Interviewer: What surface of the target does the binder cover?

Designer: A largely helical face of a TIGR02301 family protein from Pseudomonadota, where hydrophobic patches lie among charged side chains. The structures and every effect on binding are computed, with no assay behind them.

Interviewer: The target sequence is: MKRSARKTLSCSKRRNAFLAFALAVGTLGLAANTGMAASDVKPYDDRLLRLSEILGAIHYLRELCGANEGQYWRDRMRDLMDAEGSSALRRAKLTRAFNQGYRSYSRTYNTCSPSAQTAITRFLSEGSSLSEGLLKAFP

The starting design, a 70-residue minibinder, is: MAELTPEEQGRRIAEANRGPFGDPEAVLNDPSAGLSPEERRARLRARLRRLRRLMRIAARTPEGLTPEDE

Predicted starting complex, target first:
């Protein structure tokens, strides 16, 4: 017996159901590796950064008050960074702190007032104490 | 107020951010390359002792440090 054909078309619907979305390619989008910039972070960083700011402030304020020292305090800051063997990133951080101390006081003081002279005295005392504390941290 | 060219505006911003070291990111040399850790430590300590002394001298020398003070 042969053939009996029926045909028919059917339109099926499908659902695009797959909710299973792919979602998600949970791409492991990389979170950053907070890598190892840590080699530039030292236990005394806060004190050295503060000392750098103080040197910058003194660099401005003593010149404002007629000490006429030129680049003396900048050069002392450079000597510290050179002796430490600071990386380029660390030198940029320390020199930025120095420049910020300089600029902060240049915006605040434009004459050698008694308050400028008091600030100089306080910064020299704090800077000497920080240098002492850093020496103790480097036995 | 005349309008600044982009180059002049960039120069003004750089000048406003400069300090005695100039651009901080331009300070890249490392004269201690090749020193051992102990040599770097000894040099750093010597510089810290000198700085402590110079700050104490400066505190009583408002007219400025001289080469003889070092």
């Amino acid at each position: 017996m042969k053939r009996s054909a029926r045909k028919t078309l059917s339109c099926s619907k499908r659902r695009n159901a797959f909710l299973a979305f792919a979602l998600a390619v949970g791409t492991l989008g990389l979170a950053a590796n907070t890598g190892m910039a840590a080699s530039d972070v030292k236990p005394y960083d806060d004190r050295l950064l503060r000392l750098s700011e103080i040197l910058g402030a003194i660099h401005y304020l003593r010149e404002l008050c007629g000490a006429n020292e030129g680049q003396y305090w900048r050069d002392r800051m450079r000597d510290l960074m050179d002796a430490e063997g600071s990386s380029a990133l660390r030198r940029a951080k320390l020199t930025r702190a120095f420049n910020q101390g300089y600029r902060s006081y240049s915006r605040t003081y434009n004459t050698c007032s008694p308050s400028a002279q008091t600030a100089i005295t306080r910064f020299l005392s704090e800077g000497s104490s920080l240098s002492e504390g850093l020496l103790k941290a480097f036995p | 107020m005349a309008e600044l060219t982009p180059e002049e505006q960039g120069r003004r911003i750089a000048e406003a951010n400069r300090g005695p070291f100039g651009d901080p990111e331009a300070v890249l040399n490392d004269p201690s390359a090749g020193l051992s850790p102990e040599e770097r430590r000894a040099r750093l300590r010597a510089r810290l002792r000198r700085l402590r002394r110079l700050m104490r001298i400066a505190a009583r020398t408002p007219e400025g440090l001289t080469p003889e003070d070092e």

Each variant is compared with the reference, the best design so far. Take tryptophan in place of the binder's Phe21, with isoleucine in place of Val27. Phe21 lies against the target's Arg74, Met77, Arg78, Met81, Thr95 and Phe98, and Val27 against its Arg91. Stronger or weaker?

Designer: Neither; predicted binding is equivalent, so the reference stays. Tryptophan keeps that patch except Phe98, while isoleucine reaches the target's Ala92 and Thr95. Both remain hydrophobic, which probably suits these sites.

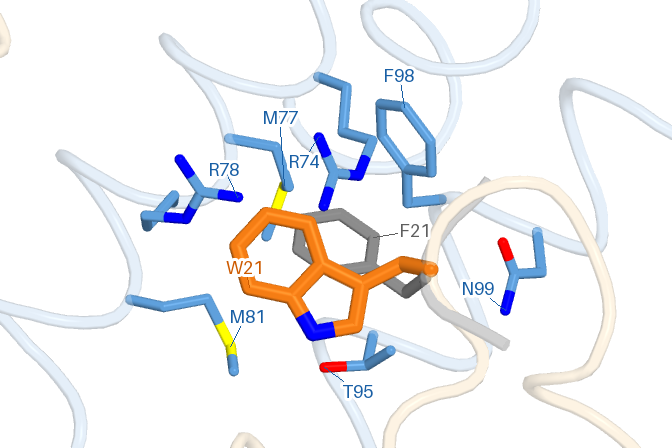
Tryptophan in place of Phe21 near the target's Met77, Met81 and Phe98, with the old side chain gray, the new one orange and target residues blue. Dashes in these pictures mark polar contacts in a single prediction; the description keeps to bonds found in a majority of the models.

Interviewer: Does binding suffer with alanine in place of Pro24 and methionine in place of Arg49? The proline touches the target's Ala92, Thr95 and Arg96, the arginine its Leu135.

Designer: No, predicted binding is stable. Alanine finds no lasting partner, and methionine still meets Leu135, suggesting that this contact needs a long side chain more than a charge.

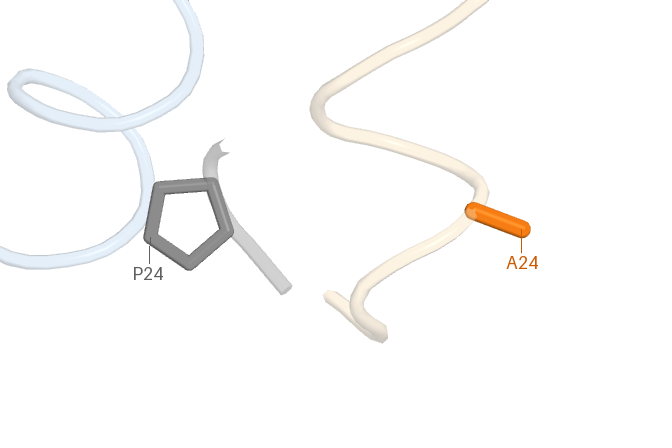
Alanine in place of Pro24, with the old binder overlaid on the new pose.

Interviewer: How does phenylalanine in place of Gly19, a loop residue grazing the target's Asn99, alter the interaction?

Designer: The modelled strength is unaltered. The ring meets the target's Arg103, but the binder's Gly22 loses its hydrogen bond to Asn99 and its Glu25 a salt bridge to the target's Arg96. Gains and losses may cancel.

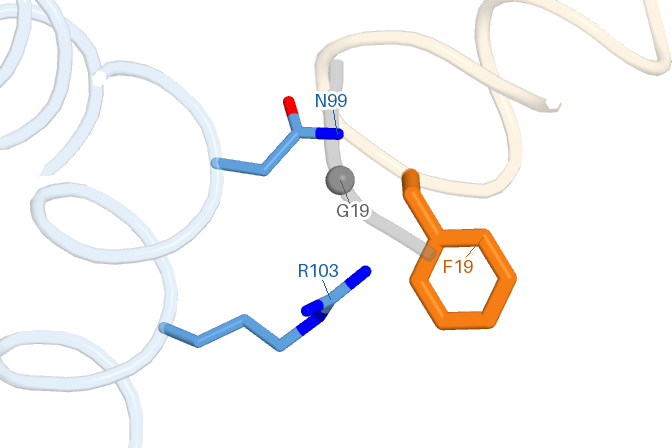
Phenylalanine in place of Gly19, beside the target's Asn99 and Arg103.

Interviewer: Glu70 rests on the target's Tyr72 and hydrogen-bonds to it. Would aspartate in place of Glu70 hurt the grip?

Designer: No, it is predicted to hold steady. Aspartate keeps both interactions, so the shorter acid apparently reaches far enough.

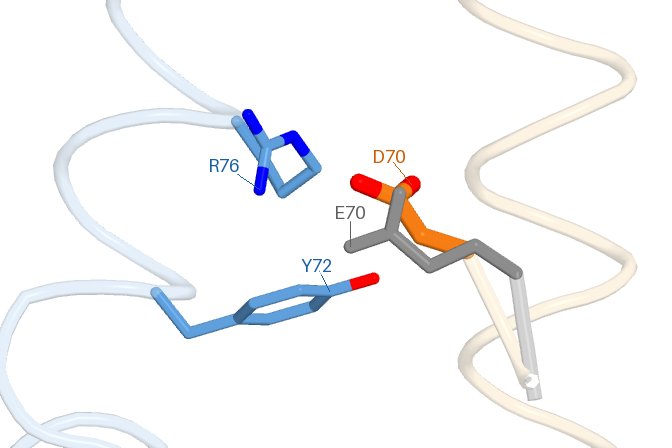
Aspartate in place of Glu70, near the target's Tyr72 and Arg76.

Interviewer: Is serine in place of Pro24 beneficial, together with lysine in place of Arg43? The proline sits on the target's Ala92, Thr95 and Arg96, the arginine on its Ala83.

Designer: The pair is predicted to be inconsequential. Lysine preserves the charge and the Ala83 contact. Serine, like alanine, has no steady partner, so the proline's contacts seem dispensable.

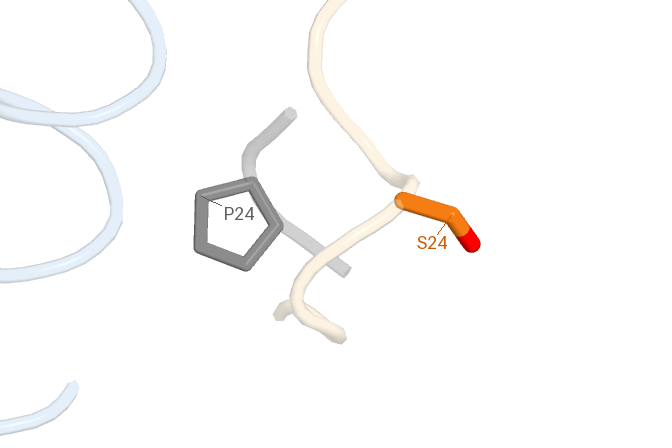
Serine in place of Pro24, with the old binder superimposed on the new pose.

Interviewer: Try leucine in place of Phe21, in the patch around the target's Met77, and histidine in place of Arg40, which brushes its Ala83, Glu84 and Gly85. Tighter or looser?

Designer: Neither, by prediction. Leucine keeps the patch except Arg78, so an aromatic ring seems optional. Histidine hydrogen-bonds to the Ala83 backbone and settles against Glu84 and Gly85.

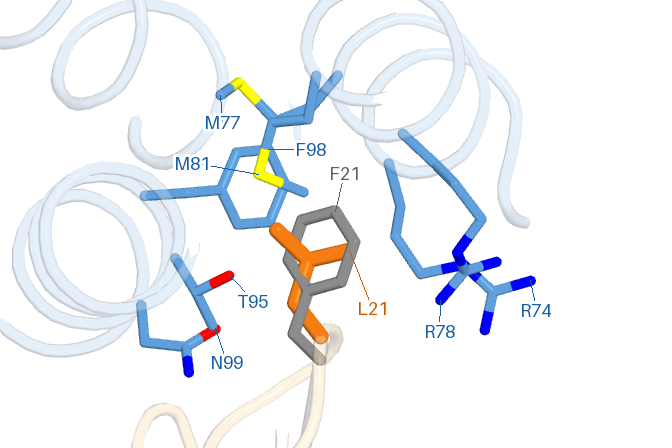
Leucine in place of Phe21, among the target's Arg74, Met77, Met81 and Phe98.

Interviewer: The binder's Met55 nestles among the target's Leu55, Trp73, Leu124, Gly127 and Ser128. Does asparagine in place of Met55 damage binding?

Designer: It doesn't; computed binding is about the same. Asparagine loses Leu55 and Trp73 but retains the rest. A small, neutral side chain evidently fits, though the contacts don't explain why losing hydrophobic packing goes unpunished.

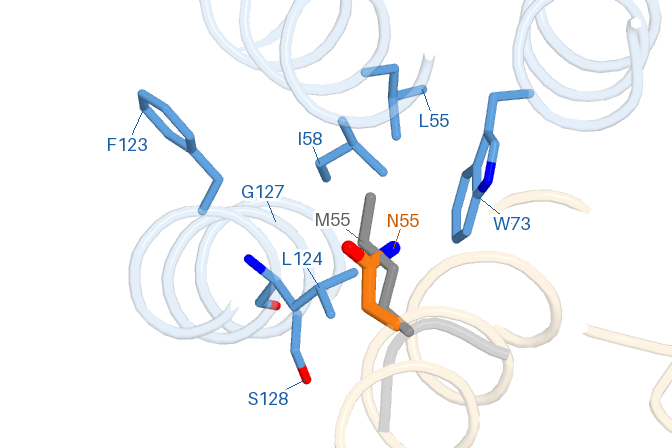
Asparagine in place of Met55, with the target's Leu55, Trp73, Leu124 and Ser128.

Interviewer: Ala26, in the binder's second helix, has no steady target contact. What does serine in place of Ala26 do?

Designer: It enhances the predicted interaction, and this variant becomes the reference. Serine only skims the target's Arg78 and Met81. However, the binder's Gln9 now meets the target's Leu89, and its Ile13 the target's Ala92 and Arg96, while binder Pro20 and Gly22 lose contacts. The benefit is probably indirect, through a shift that engages the first helix.

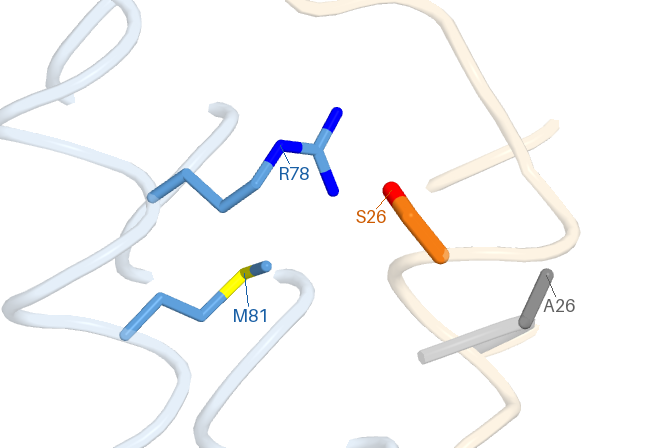
Serine in place of Ala26 near the target's Arg78 and Met81, with the old binder overlaid on the new pose.

Interviewer: Val27 now lies against the target's Arg91, Ala92 and Thr95, with a backbone hydrogen bond to Arg91. Would glutamine in place of Val27 hurt the grip?

Designer: Yes, it is predicted to weaken binding. Glutamine holds none of those contacts, and the binder's Gln9 and Ile13 lose packing too. A branched hydrophobic residue likely seats this region better than a flexible polar one.

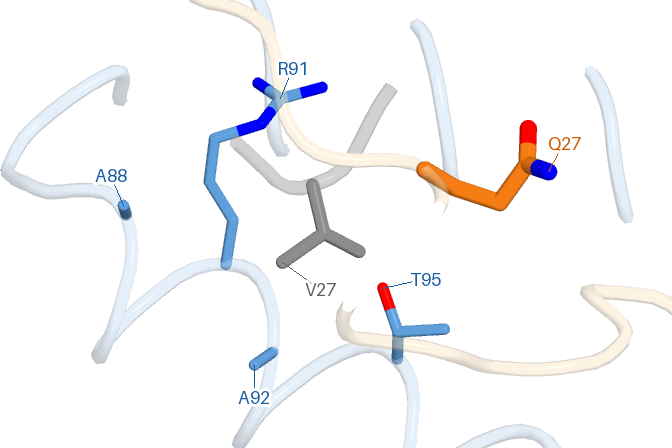
Glutamine in place of Val27, with the target's Ala88, Arg91, Ala92 and Thr95.

Interviewer: Is there a benefit from arginine in place of Met55 plus lysine in place of Arg56? Met55 occupies the pocket by the target's Trp73 and Leu124, and Arg56 hydrogen-bonds to its Ser128.

Designer: No, the pair is predicted to be severely detrimental. The new arginine hydrogen-bonds to Ser128 but abandons the pocket, and lysine has no stable partner. Since asparagine is tolerated at 55, charge or length is a likelier problem than polarity, though the lysine may share the blame.

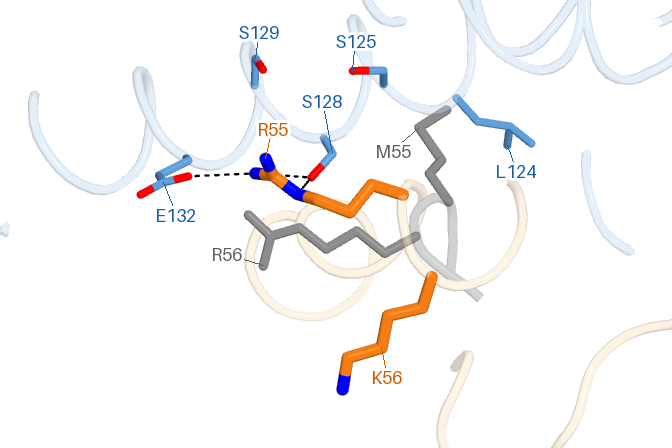
Arginine in place of Met55 and lysine in place of Arg56 near the target's Leu124, Ser128 and Glu132, with the old binder overlaid on the new pose.

Interviewer: Ile13 touches the target's Ala92 and Arg96. Is alanine in place of Ile13 a stronger binder or a weaker one?

Designer: A weaker one, in the prediction. Alanine loses both contacts, and the binder's Gln9 and Asn17 also let go of the target. A methyl group is probably too short to anchor the first helix.

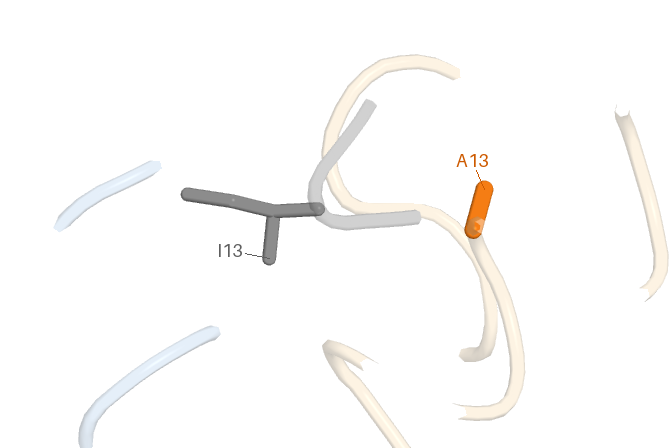
Alanine in place of Ile13, with the old binder laid over the new pose.

Interviewer: Do leucine in place of Asp30 and glutamate in place of Ala58 damage binding? Asp30 forms a salt bridge with the target's Arg91. Ala58 touches its Trp73 and Leu124, with a backbone hydrogen bond to its Arg62.

Designer: They do; predicted binding suffers. Leucine contacts the target's Ser86, Ser87 and Arg91 but cannot form the bridge. Glutamate pairs with Arg62, yet approaches the like charge of the target's Glu69. Either the lost bridge or the repulsion could be responsible.

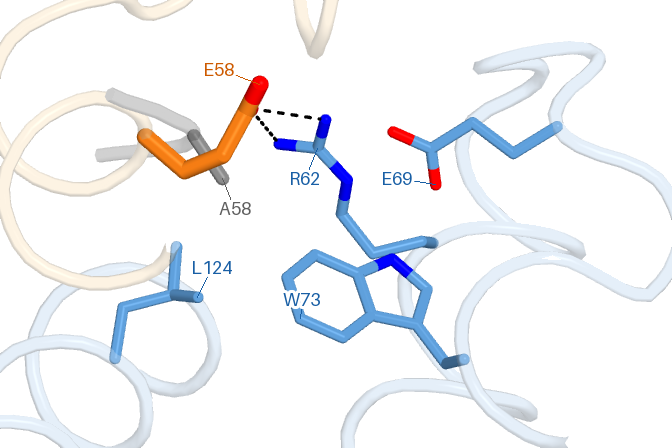
Glutamate in place of Ala58, amid the target's Arg62, Glu69, Trp73 and Leu124.

Interviewer: How does tryptophan in place of Ile13, against the target's Ala92 and Arg96, change things?

Designer: The predicted interaction is diminished. Tryptophan makes no steady contact, and the binder's Gln9 and Asn17 disengage, as with alanine. With smaller and larger residues both losing, fit seems to matter more than bulk.

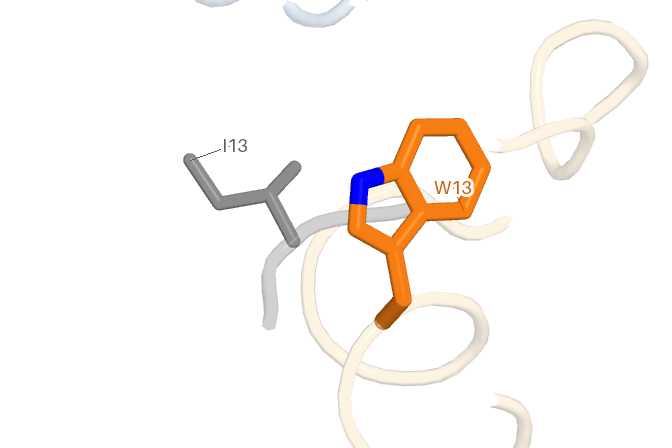
Tryptophan in place of Ile13, with the old binder superimposed on the new pose.

Interviewer: Would glutamine in place of Arg40, which just grazes the target's Ala83, Gly85 and Ser86, hurt the grip?

Designer: No, binding is expected to hold steady. Glutamine only brushes Ala83, so this peripheral position probably needs no charge.

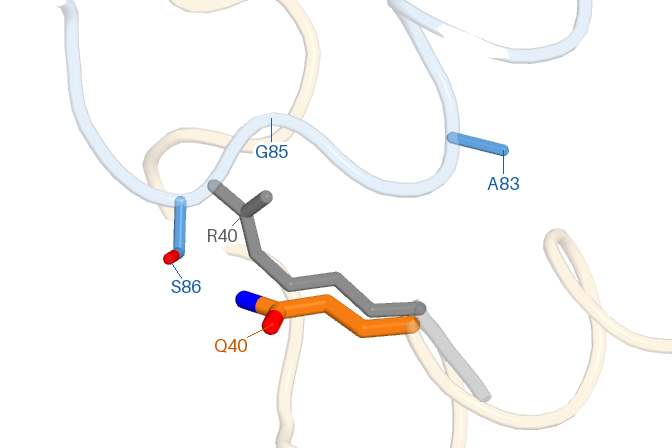
Glutamine in place of Arg40, by the target's Ala83, Gly85 and Ser86.

Interviewer: Is asparagine in place of Pro6 helpful, alongside methionine in place of Arg41? Pro6 touches the target's Leu89, and Arg41 hydrogen-bonds to the backbone of its Pro139.

Designer: No, the predicted effect is negligible. Asparagine keeps Leu89 and adds a hydrogen bond to the target's Asp40, while methionine trades the backbone bond for contact with the target's Phe138. These look like even exchanges at the edges.

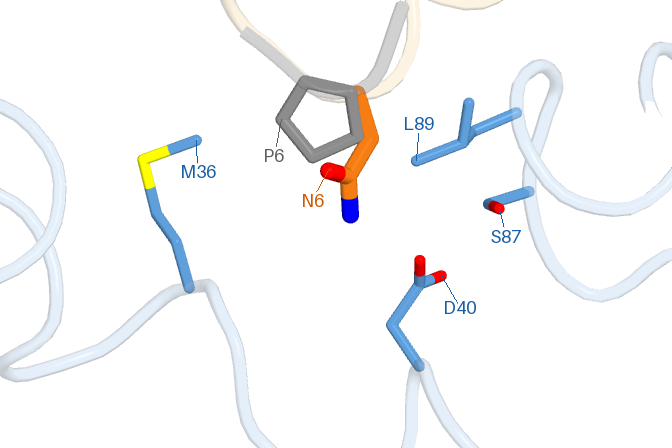
Asparagine in place of Pro6, near the target's Asp40 and Leu89.

Interviewer: Consider aspartate in place of Val27 and isoleucine in place of Arg40. The valine sits on the target's Arg91, Ala92 and Thr95, and the arginine skims its Ala83, Gly85 and Ser86. Stronger or weaker?

Designer: Weaker, as modelled. Isoleucine meets the target's Glu84, but aspartate finds no steady partner, and the binder's Gln9 and Ile13 lose their hold. The resemblance to glutamine at 27 implicates the aspartate, without isolating it.

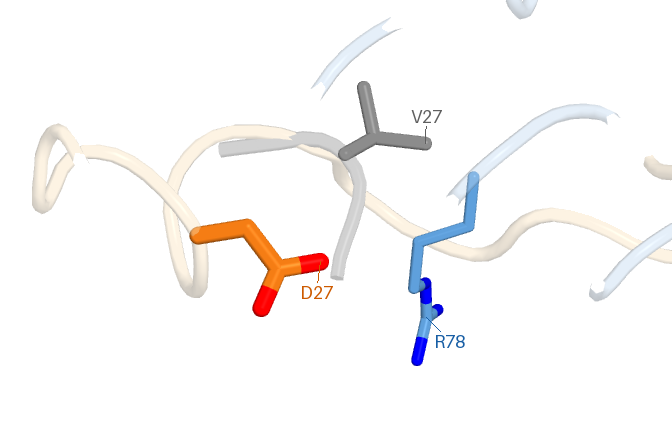
Aspartate in place of Val27 near the target's Arg78, with the old binder overlaid on the new pose.

Interviewer: Does binding suffer with valine in place of Pro24 and lysine in place of Glu63? Pro24 has no steady contact in this reference, and Glu63 barely reaches the target's Gly66 and Ala67.

Designer: It doesn't; predicted binding improves, making this the reference. Valine has no steady partner either, and lysine only grazes the same loop. The binder's Val27 exchanges the target's Thr95 for Ala88. These contacts don't explain the gain, and neither replacement can be credited alone.

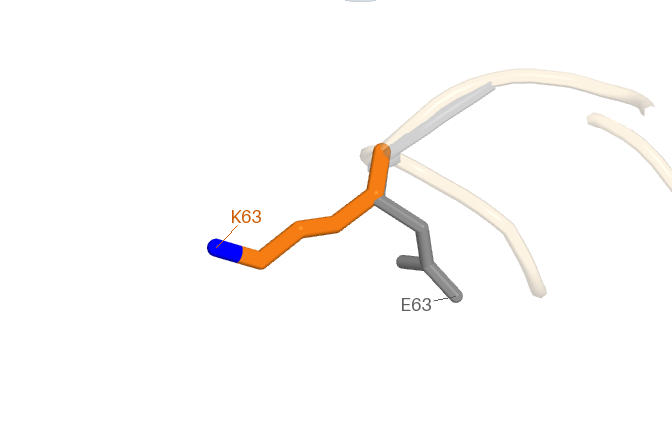
Lysine in place of Glu63, with no target residue close enough to be drawn.

Interviewer: Which design is best overall?

Designer: That one, carrying valine in place of Pro24, serine in place of Ala26 and lysine in place of Glu63. It is predicted to bind better than the start, with a confidently modelled interface.

Its sequence is: MAELTPEEQGRRIAEANRGPFGDVESVLNDPSAGLSPEERRARLRARLRRLRRLMRIAARTPKGLTPEDE

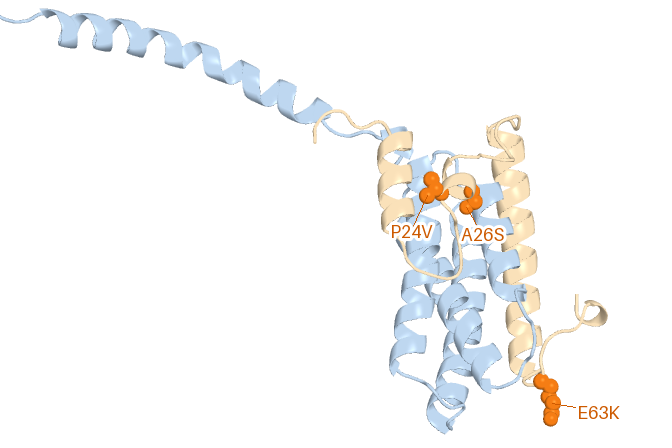
The final complex, with the target pale blue, the binder pale orange and side chains that differ from the start as orange spheres.

Interviewer: What does this target want from a binder?

Designer: The predictions favor isoleucine at binder position 13 and a branched hydrophobic residue at 27, both near the target's Ala92. Position 21 takes a sizeable hydrophobic side chain, aromatic or not, against the target's Met77 and Met81. Serine at 26 helps, probably indirectly, as does valine at 24 combined with lysine at 63.

In the binder's third helix, Leu44, Leu48, Leu51 and Leu54 supply hydrophobic packing, while Arg50 and Arg52 pair with the target's Asp79 and Glu132, though none of these is varied. Position 55 accepts neutral methionine or asparagine, and position 40 is forgiving.

The predictions argue against alanine or tryptophan at 13, and against glutamine and probably aspartate at 27. They also disfavor leucine at 30 combined with glutamate at 58 and, most strongly, arginine at 55 combined with lysine at 56.